The starting design is an antibody Fv directed at a collagen-like protein from Gracilibacillus, whose sequence here may represent a single domain.

Target: MKKSQPYLSLPTISTPTMKHMKLPKNVEILTFVTTSDGEKREYDAEDHHLSESIELFDVEEVSYMLLFVNGMLQPSTHYTVAQGKLVFLTDDVPEKNVPIILQMVKVR

Starting Fv: VH: QVQLQQSGSELVRPGASVKLSCKASGYSFRNSFMHWVKQRPGQGLEWIGTIITNNGHAYYDEKFKNKATLTVDTSSSTAFMQLSSLTSEDSAVYFCTREGSTPRSYIAFAYWGQGTLVTVSA VL: QAVVTQESALTTSPGETVTLTCRSSTGAVTNRNYANWVQEKPDHFFTGLIGDTSKRLPGVPARFSGSLIGHKAALTITGAQTEDESVYFCALKYKDVWVFGGGTKLTVL

This is the structural model for those sequences.
């Protein structure tokens, strides 16, 4: 096995192109909270556990979404939001009584 | 205004497959729920399944899981239903229907296509 | 599987109030069944009337109303008109699946 030789010069680092960034003016956050029944795939505004229903944003309106099932962040390919409904796309649905938390964020 | 234009009548043999189309116009096709409904002559309506038009994910009534396959083509704003292994029990009029456009109007069967007659003849 | 039951036929007269019902084999119909009402006119001409139990589709005449009555979903036509002669279907949602009733043929004489 060859012994590593010390380098006499630093590696070359290329400077990345800097892009002009805008400071966001507003952040809107919707937090949807519910509990799985172990069977449902579709969740709508009336499934929200707090005292009033909540209308979900359309997925095309948000900057990003986070879905937590039993505290575990879900891949974006496992769910979608369409026409005010959260829909699980996986073969299985969350187990009965586990908490479901969806956060939808608009950054403007 | 919402319009759903379905493909024309089909006369098919038992054991064959048929693919029905439903072209949408007058609204944004993506991010909607589209349902397919079967009506046999002199009988009521049966819900076949639902497709989410943004990603093509579909789910079905249990009795149609091995009969119907729902797909979408977002570039043409068209939903499709393929019926396989046709029998005389599949002879019916088939409808596409779309949910209401706003979250506050949970009208699942708001807008209907004109229906496509499928006749399975031995 | 759930069975959704409607009256097979009802007869009314112009100007009368008529109520069509939609019963679930699984128990009382609630708002979580999202009752829908659909009208079929001749030659398979379907239009939605009511969804989410009581929400009218825009353009549907105000004489059509939806409600829950006696553990059933109900479609009430206040002041029936001759053009209301049709077949009316209800649909109930059970979690992620829909089940249609058999339809009620309404005759207006």
């Amino acid at each position: 096995m060859k012994k590593s030789q010390p380098y006499l010069s630093l590696p070359t680092i290329s400077t990345p192109t800097m892009k002009h960034m805008k400071l966001p003016k507003n952040v809107e956050i919707l937090t949807f909270v519910t509990t799985s029944d172990g069977e449902k795939r579709e969740y709508d505004a009336e499934d929200h556990h707090l005292s009033e229903s909540i209308e979900l944003f359309d997925v095309e309106e948000v900057s990003y979404m986070l879905l937590f099932v039993n505290g575990m962040l879900q891949p974006s390919t496992h769910y979608t939001v369409a026409q005010g409904k959260l829909v699980f796309l996986t073969d299985d649905v969350p187990e009965k009584n586990v908490p479901i938390i969806l956060q939808m964020v608009k950054v403007r | 205004q919402v319009q759903l234009q379905q493909s024309g009548s089909e006369l098919v043999r038992p054991g064959a497959s048929v693919k029905l189309s439903c072209k949408a116009s007058g609204y944004s096709f993506r991010n909607s729920f589209m349902h397919w409904v079967k009506q046999r002559p002199g009988q009521g309506l049966e819900w076949i399944g639902t497709i989410i038009t943004n990603n093509g994910h579909a789910y079905y009534d249990e009795k149609f899981k091995n009969k119907a396959t729902l797909t979408v083509d977002t570039s043409s704003s068209t939903a499709f239903m393929q019926l396989s292994s046709l029998t005389s029990e599949d002879s019916a009029v088939y409808f596409c229907t779309r949910e209401g456009s706003t979250p506050r109007s949970y009208i699942a069967f708001a807008y209907w296509g004109q229906g496509t007659l499928v006749t399975v003849s031995a | 599987q759930a069975v959704v039951t409607q009256e097979s036929a009802l007869t009314t007269s112009p100007g009368e109030t008529v109520t069509l019902t939609c019963r679930s084999s699984t128990g009382a119909v609630t708002n979580r069944n999202y009752a829908n009402w659909v009208q079929e006119k001749p030659d398979h001409f379907f239009t939605g009337l009511i969804g989410d139990t009581s929400k009218r589709l825009p353009g549907v005449p105000a004489r059509f109303s939806g409600s829950l009555i006696g553990h059933k979903a109900a479609l009430t036509i206040t002041g029936a008109q001759t053009e209301d002669e049709s077949v009316y279907f209800c649909a109930l949602k059970y979690k992620d699946v829909w089940v249609f009733g058999g339809g009620t043929k309404l005759t207006v004489l």

Numbering runs sequentially along each chain, with no antibody scheme. Binder residues carry a VH or VL label, and unlabelled residues belong to the target. Every structure and outcome here is a computational prediction, not a measurement.

VH lies across the target's strands, with VH Phe33 against Ala82, Gln83, Lys85 and Val87, and VH Glu99 paired with Lys85. VL faces a highly charged stretch from Asp37 to Asp47. Each mutant is built on, and compared with, the best design so far: the incumbent.

The first mutant, VL Lys93Val/Asp96Phe, underperforms the start by a wide margin in silico. VL Lys93 had formed a salt bridge with Glu42, while VL Asp96 hydrogen-bonded to the backbone of Arg41 and Glu42. Hydrophobic side chains can do neither job, which may be why no reliable pose emerges.

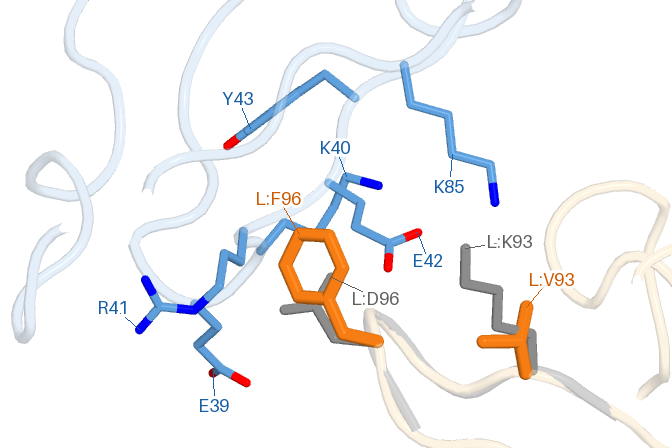
VL Lys93Val/Asp96Phe is overlaid on the earlier pose near target Lys40, Arg41, Glu42 and Lys85, with old side chains gray, new ones orange and target residues blue. Only one of the repeated predictions is pictured each time, with dashes for its possible hydrogen bonds; the description keeps to bonds found in a majority of the models.

VH Tyr59Trp/VL Asp96Lys also underperforms badly in silico. Tryptophan removes the VH Tyr59 hydroxyl, a hydrogen-bond partner for Glu42, and lysine brings positive charge toward Lys40 and Arg41. Either could be disruptive, but the complex is too uncertain to inspect.

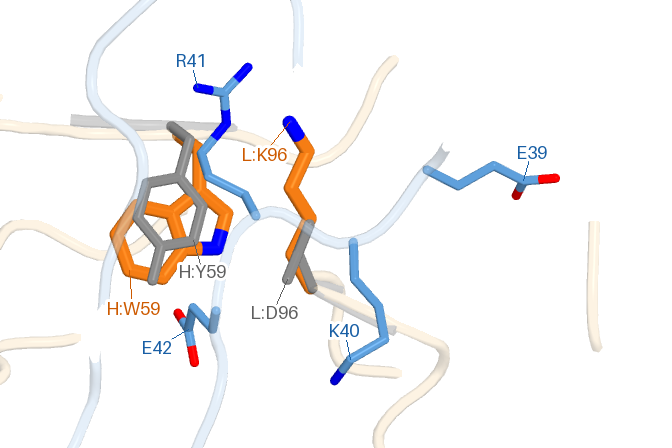
VH Tyr59Trp/VL Asp96Lys is overlaid on the earlier pose beside target Glu39, Lys40, Arg41 and Glu42.

With VH Asn55Ala/Pro103Leu, the design outperforms the start in silico and becomes the incumbent. VH Asn55 only grazed Thr80 and Leu89, whereas alanine settles against Leu89, and VH Ile52 picks up Thr80. VH Leu103 stays at the fringe, much like the proline. Better nonpolar packing is a plausible explanation, though neither mutation is tested alone.

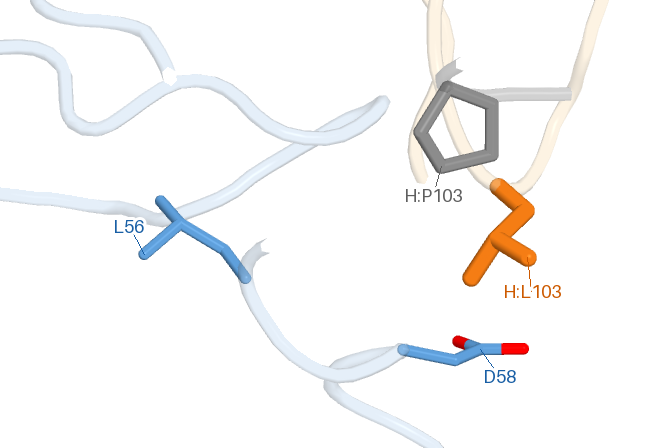
VH Pro103Leu is shown with target Leu56 and Asp58, the old binder overlaid on the new pose.

VH Arg104Lys ties with the incumbent in silico and is not kept. Lysine still rests against Glu55 but gives up the arginine's salt bridges to Glu46 and Glu55, suggesting that those pairings add little.

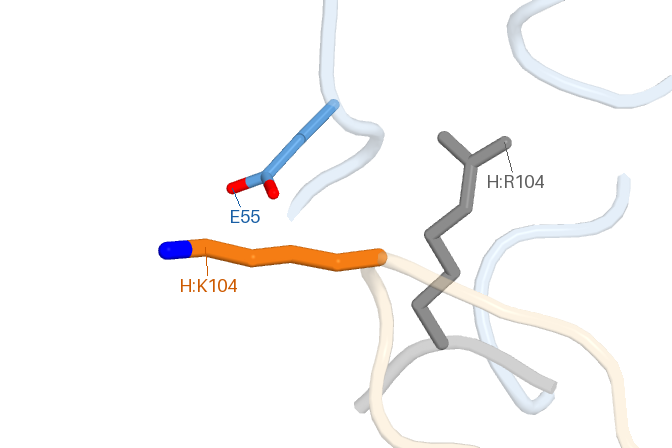
VH Arg104Lys is shown beside target Glu55, the old binder overlaid on the new pose.

Next, VH Tyr59Asp/Arg104Gly underperforms heavily in silico. The aspartate gains a salt bridge to Arg41, but trades the tyrosine's packing and hydrogen bond for a like-charge encounter with Glu42. Glycine abandons Glu46 and Glu55, and VL Lys95 and VL Asp96 slip off Lys40. The new ion pair apparently cannot cover these losses.

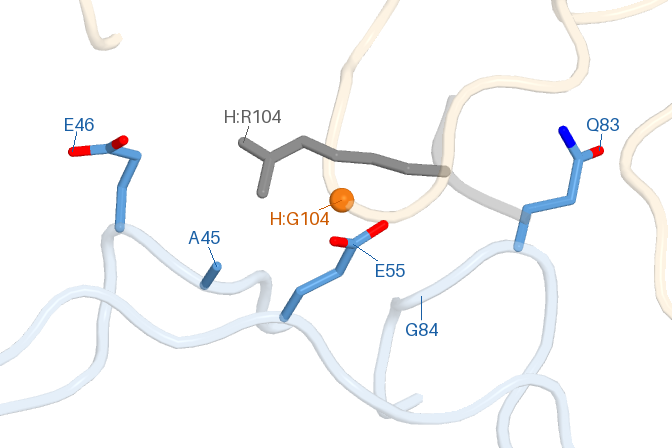
VH Arg104Gly is shown among target Glu46, Glu55, Gln83 and Gly84.

The single mutation VH His57Phe outperforms the incumbent in silico and is carried forward. Histidine packed against Leu89 alone, while phenylalanine also reaches Arg41. A nonpolar aromatic ring probably suits a site between a leucine and an arginine's long side chain. The gain comes even though VH Arg104 loses its bridge to Glu46.

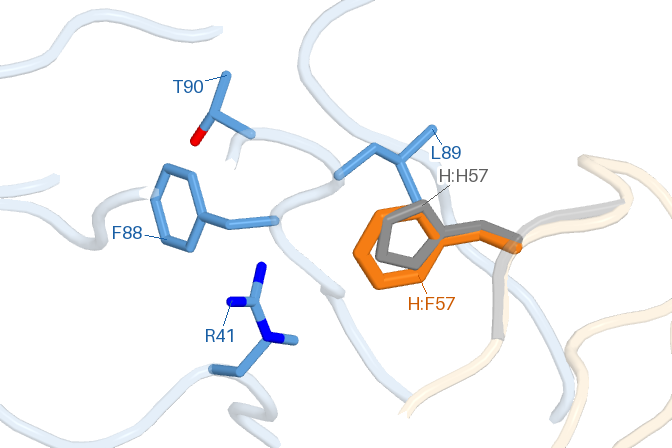
VH His57Phe is shown with target Arg41, Phe88, Leu89 and Thr90.

VH Ser28Gly/Phe57Leu underperforms in silico. The serine had only brushed Glu60, and glycine makes no lasting contact. Leucine keeps Leu89 but misses Arg41, and VH Ile52 loses Thr80. This fits a preference for a ring that spans both Arg41 and Leu89, although the glycine may contribute.

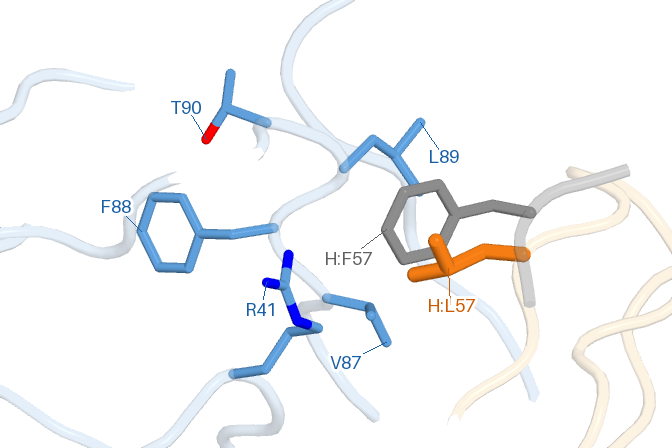
VH Phe57Leu is shown with target Arg41, Val87 and Leu89.

For VH Tyr59His/Tyr106His, the result in silico is a draw, so the incumbent stays. VH His59 preserves the packing on Arg41 and the hydrogen bond to Glu42. VH His106 is only loosely near Asp44 and Lys85, where tyrosine packed against both and hydrogen-bonded to Asp44. That tyrosine looks replaceable, though a salt bridge gained between VH Arg30 and Glu60 may mask a cost.

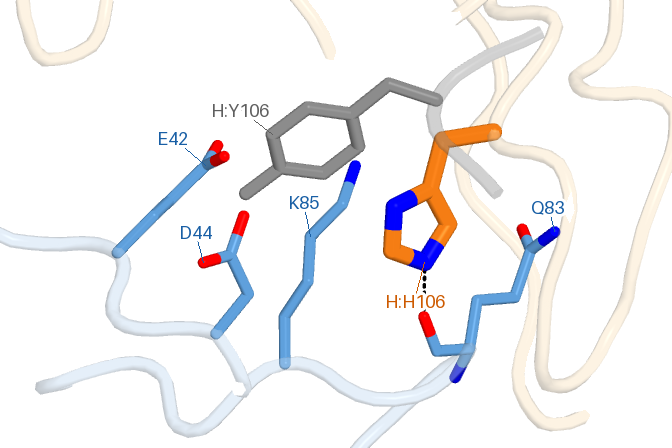
VH Tyr106His is shown near target Glu42, Asp44, Gln83 and Lys85.

VH Gly100His/VL Arg32Gln underperforms sharply in silico. The backbone hydrogen bond from VH Gly100 to Gln83 disappears, perhaps because the loop must accommodate a side chain. Neutral glutamine, meanwhile, gives up the arginine's salt bridge to Asp47 and its hold on Glu46. Nearby VH residues gain contacts with Gln83, evidently without compensating.

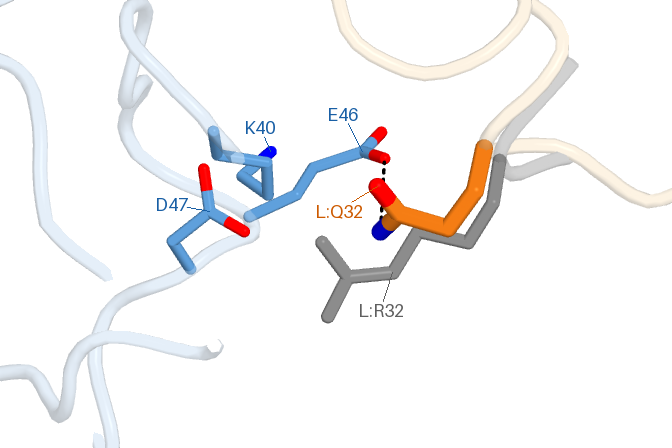
VL Arg32Gln is shown with target Lys40, Glu46 and Asp47.

Combining VH Tyr106Arg/VL Tyr34Phe yields a mutant that underperforms in silico. Both tyrosines had hydrogen-bonded to Asp44, and neither replacement does. The arginine lies against Asp44 without forming a salt bridge, while phenylalanine hardly reaches it. Stripping this carboxylate of both partners is a likely cost.

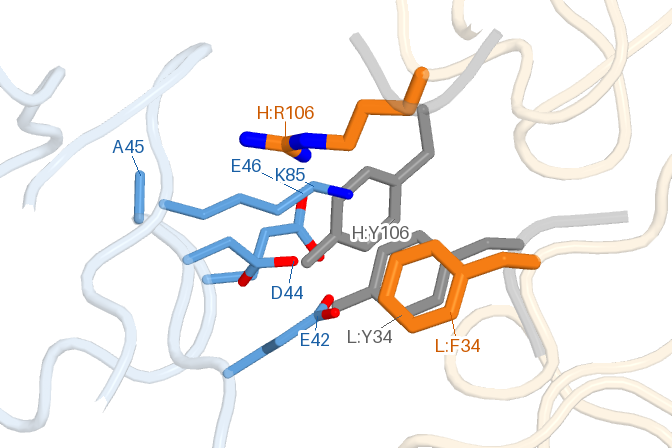
VH Tyr106Arg/VL Tyr34Phe is shown around target Asp44, Glu46 and Lys85.

VL Tyr34Gln/Lys95Gly likewise underperforms in silico. Glutamine maintains the hydrogen bond to Asp44 but not the packing on Glu46. Glycine erases the lysine's salt bridges to Asp37 and Glu39, along with its packing on Glu39 and Lys40. Either loss could account for the decline.

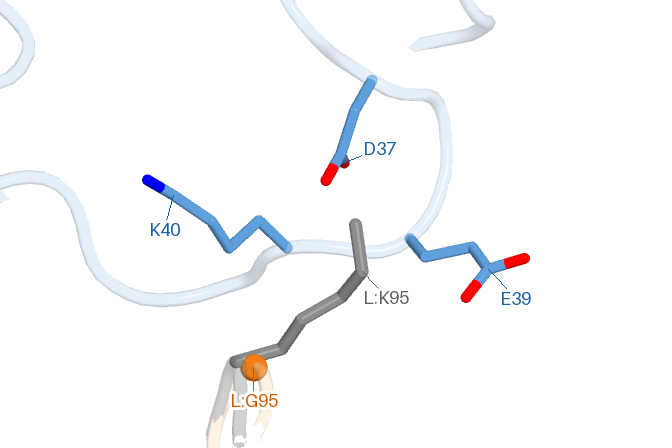
VL Lys95Gly is shown beside target Asp37, Glu39 and Lys40.

On its own, VL Tyr34Leu underperforms the incumbent in silico. Leucine holds neither Asp44 nor Glu46, and VL Lys95 loses its bridge to Glu39. This mutant isolates the position, and suggests that tyrosine earns its place by offering both a hydroxyl and a ring to the acidic surface.

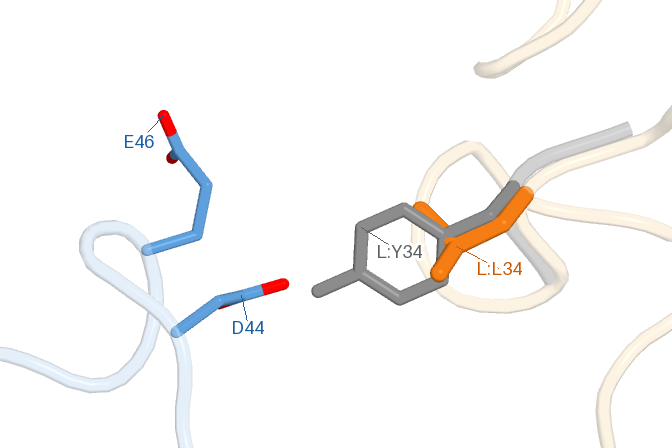
VL Tyr34Leu is shown with target Asp44 and Glu46.

In silico, VH Asn54Leu/VL Arg32Ser underperforms too. Leucine cannot reproduce the asparagine's hydrogen bond to Thr80 and merely skims Val59. The short serine loses touch with Glu46 and Asp47. Both replacements for VL Arg32 thus point toward a need for reach and positive charge, though each came with another mutation.

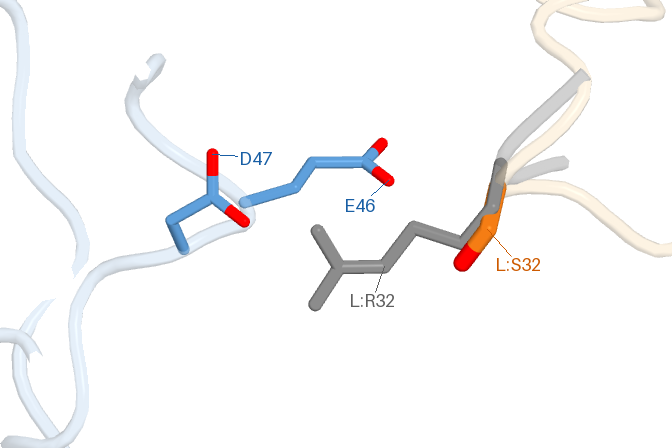
VL Arg32Ser is shown with target Glu46 and Asp47.

VH Glu99Leu/VL Lys95Asn underperforms by a large margin in silico. Leucine swaps the salt bridge to Lys85 for packing on Gln83. Asparagine still touches Lys40 and hydrogen-bonds to Glu39, but the ion pairs with Asp37 and Glu39 are gone. Neutral contacts seem poor substitutes for complementary charges here.

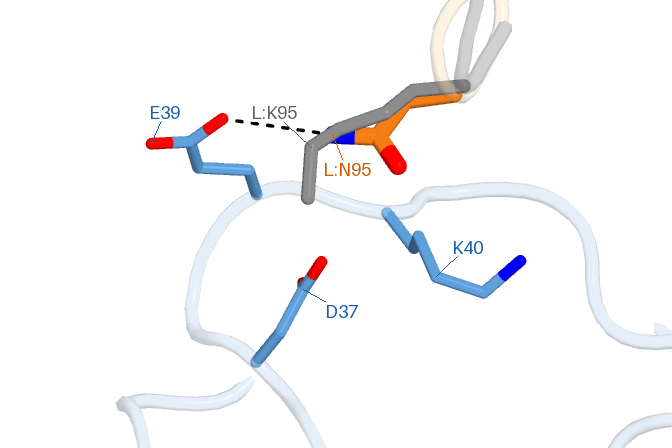
VL Lys95Asn is shown beside target Asp37, Glu39 and Lys40.

The mutant VH Arg104Asn/VL Lys93Asn severely underperforms in silico. It removes the positive charges that paired with Glu55 and Glu42, respectively, and yields no dependable pose. Since the VH Arg104 salt bridges proved expendable earlier, suspicion falls on VL Lys93, but the lysine tried at VH position 104 did at least keep the charge.

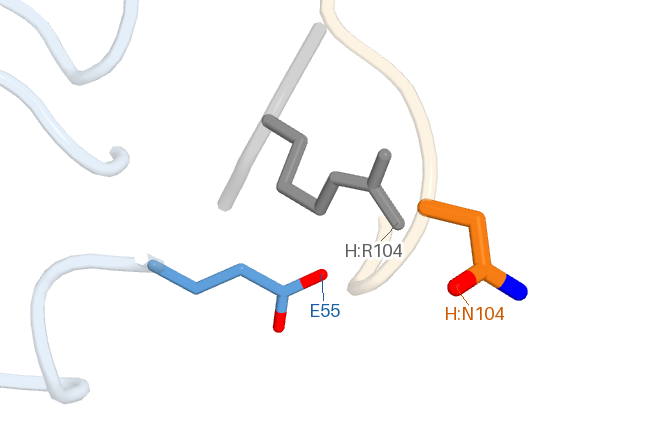
VH Arg104Asn is overlaid on the earlier pose beside target Glu55.

VH Ile52Val/Tyr106Asn outperforms the incumbent in silico and replaces it. Valine keeps Thr80 while releasing Val87, and asparagine keeps the hydrogen bond to Asp44 without the tyrosine's packing. Elsewhere, VH Asn54 gains packing on Thr80 and a hydrogen bond to the Val81 backbone, VH Arg30 pairs with Glu60, and the VH Leu103 and VH Arg104 packing against Asp58 and Glu55 falls away. Smaller side chains may let the loops seat better, but the credit cannot be divided.

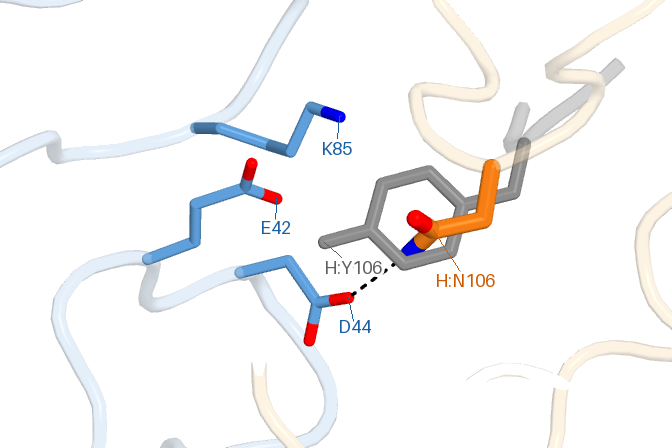
VH Tyr106Asn is shown with target Glu42, Asp44 and Lys85.

The best design overall carries VH Ile52Val/Asn55Ala/His57Phe/Pro103Leu/Tyr106Asn, with VL unchanged. It far outperforms the start in silico, and its interface is predicted with confidence.

Final Fv: VH: QVQLQQSGSELVRPGASVKLSCKASGYSFRNSFMHWVKQRPGQGLEWIGTIVTNAGFAYYDEKFKNKATLTVDTSSSTAFMQLSSLTSEDSAVYFCTREGSTLRSNIAFAYWGQGTLVTVSA VL: QAVVTQESALTTSPGETVTLTCRSSTGAVTNRNYANWVQEKPDHFFTGLIGDTSKRLPGVPARFSGSLIGHKAALTITGAQTEDESVYFCALKYKDVWVFGGGTKLTVL

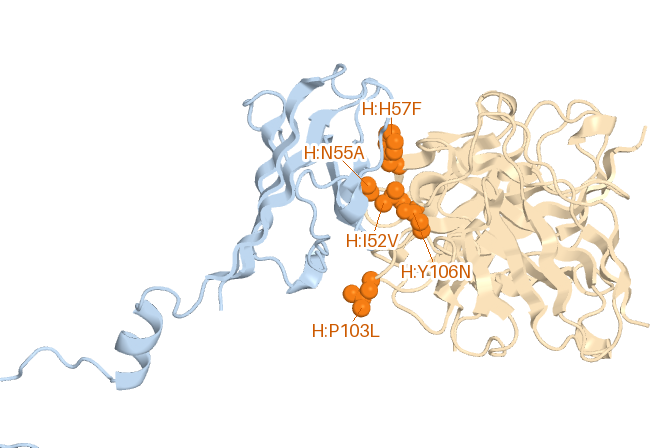
The whole final complex shows the target in pale blue and the binder in pale orange, with side chains that differ from the start as orange spheres.

On the target's Thr80 to Leu89 segment, the predictions favor compact, well-fitted packing. VH Phe33 covers the strands throughout, VH Val52 and VH Ala55 sit against Thr80, and VH Asn54 supplies hydrogen bonds. The clearest single preference is for phenylalanine at VH position 57, spanning Leu89 and Arg41.

Across the charged surface, they favor complementary partners: VL Lys93 for Glu42, VL Lys95 for Asp37, VL Arg32 for Asp44 and Asp47, and VH Glu99 for Lys85. They also favor hydrogen bonds from VL Tyr34 and VH Asn106 to Asp44, from a polar ring at VH position 59 to Glu42, and between VL Asp96 and the target's backbone. Much of this evidence comes from paired mutations, so individual assignments are tentative. The changes to avoid, on these predictions, are neutralizing those charged partners, making the hydrogen-bonding positions hydrophobic, placing an acid at VH position 59 and adding bulk at VH Gly100.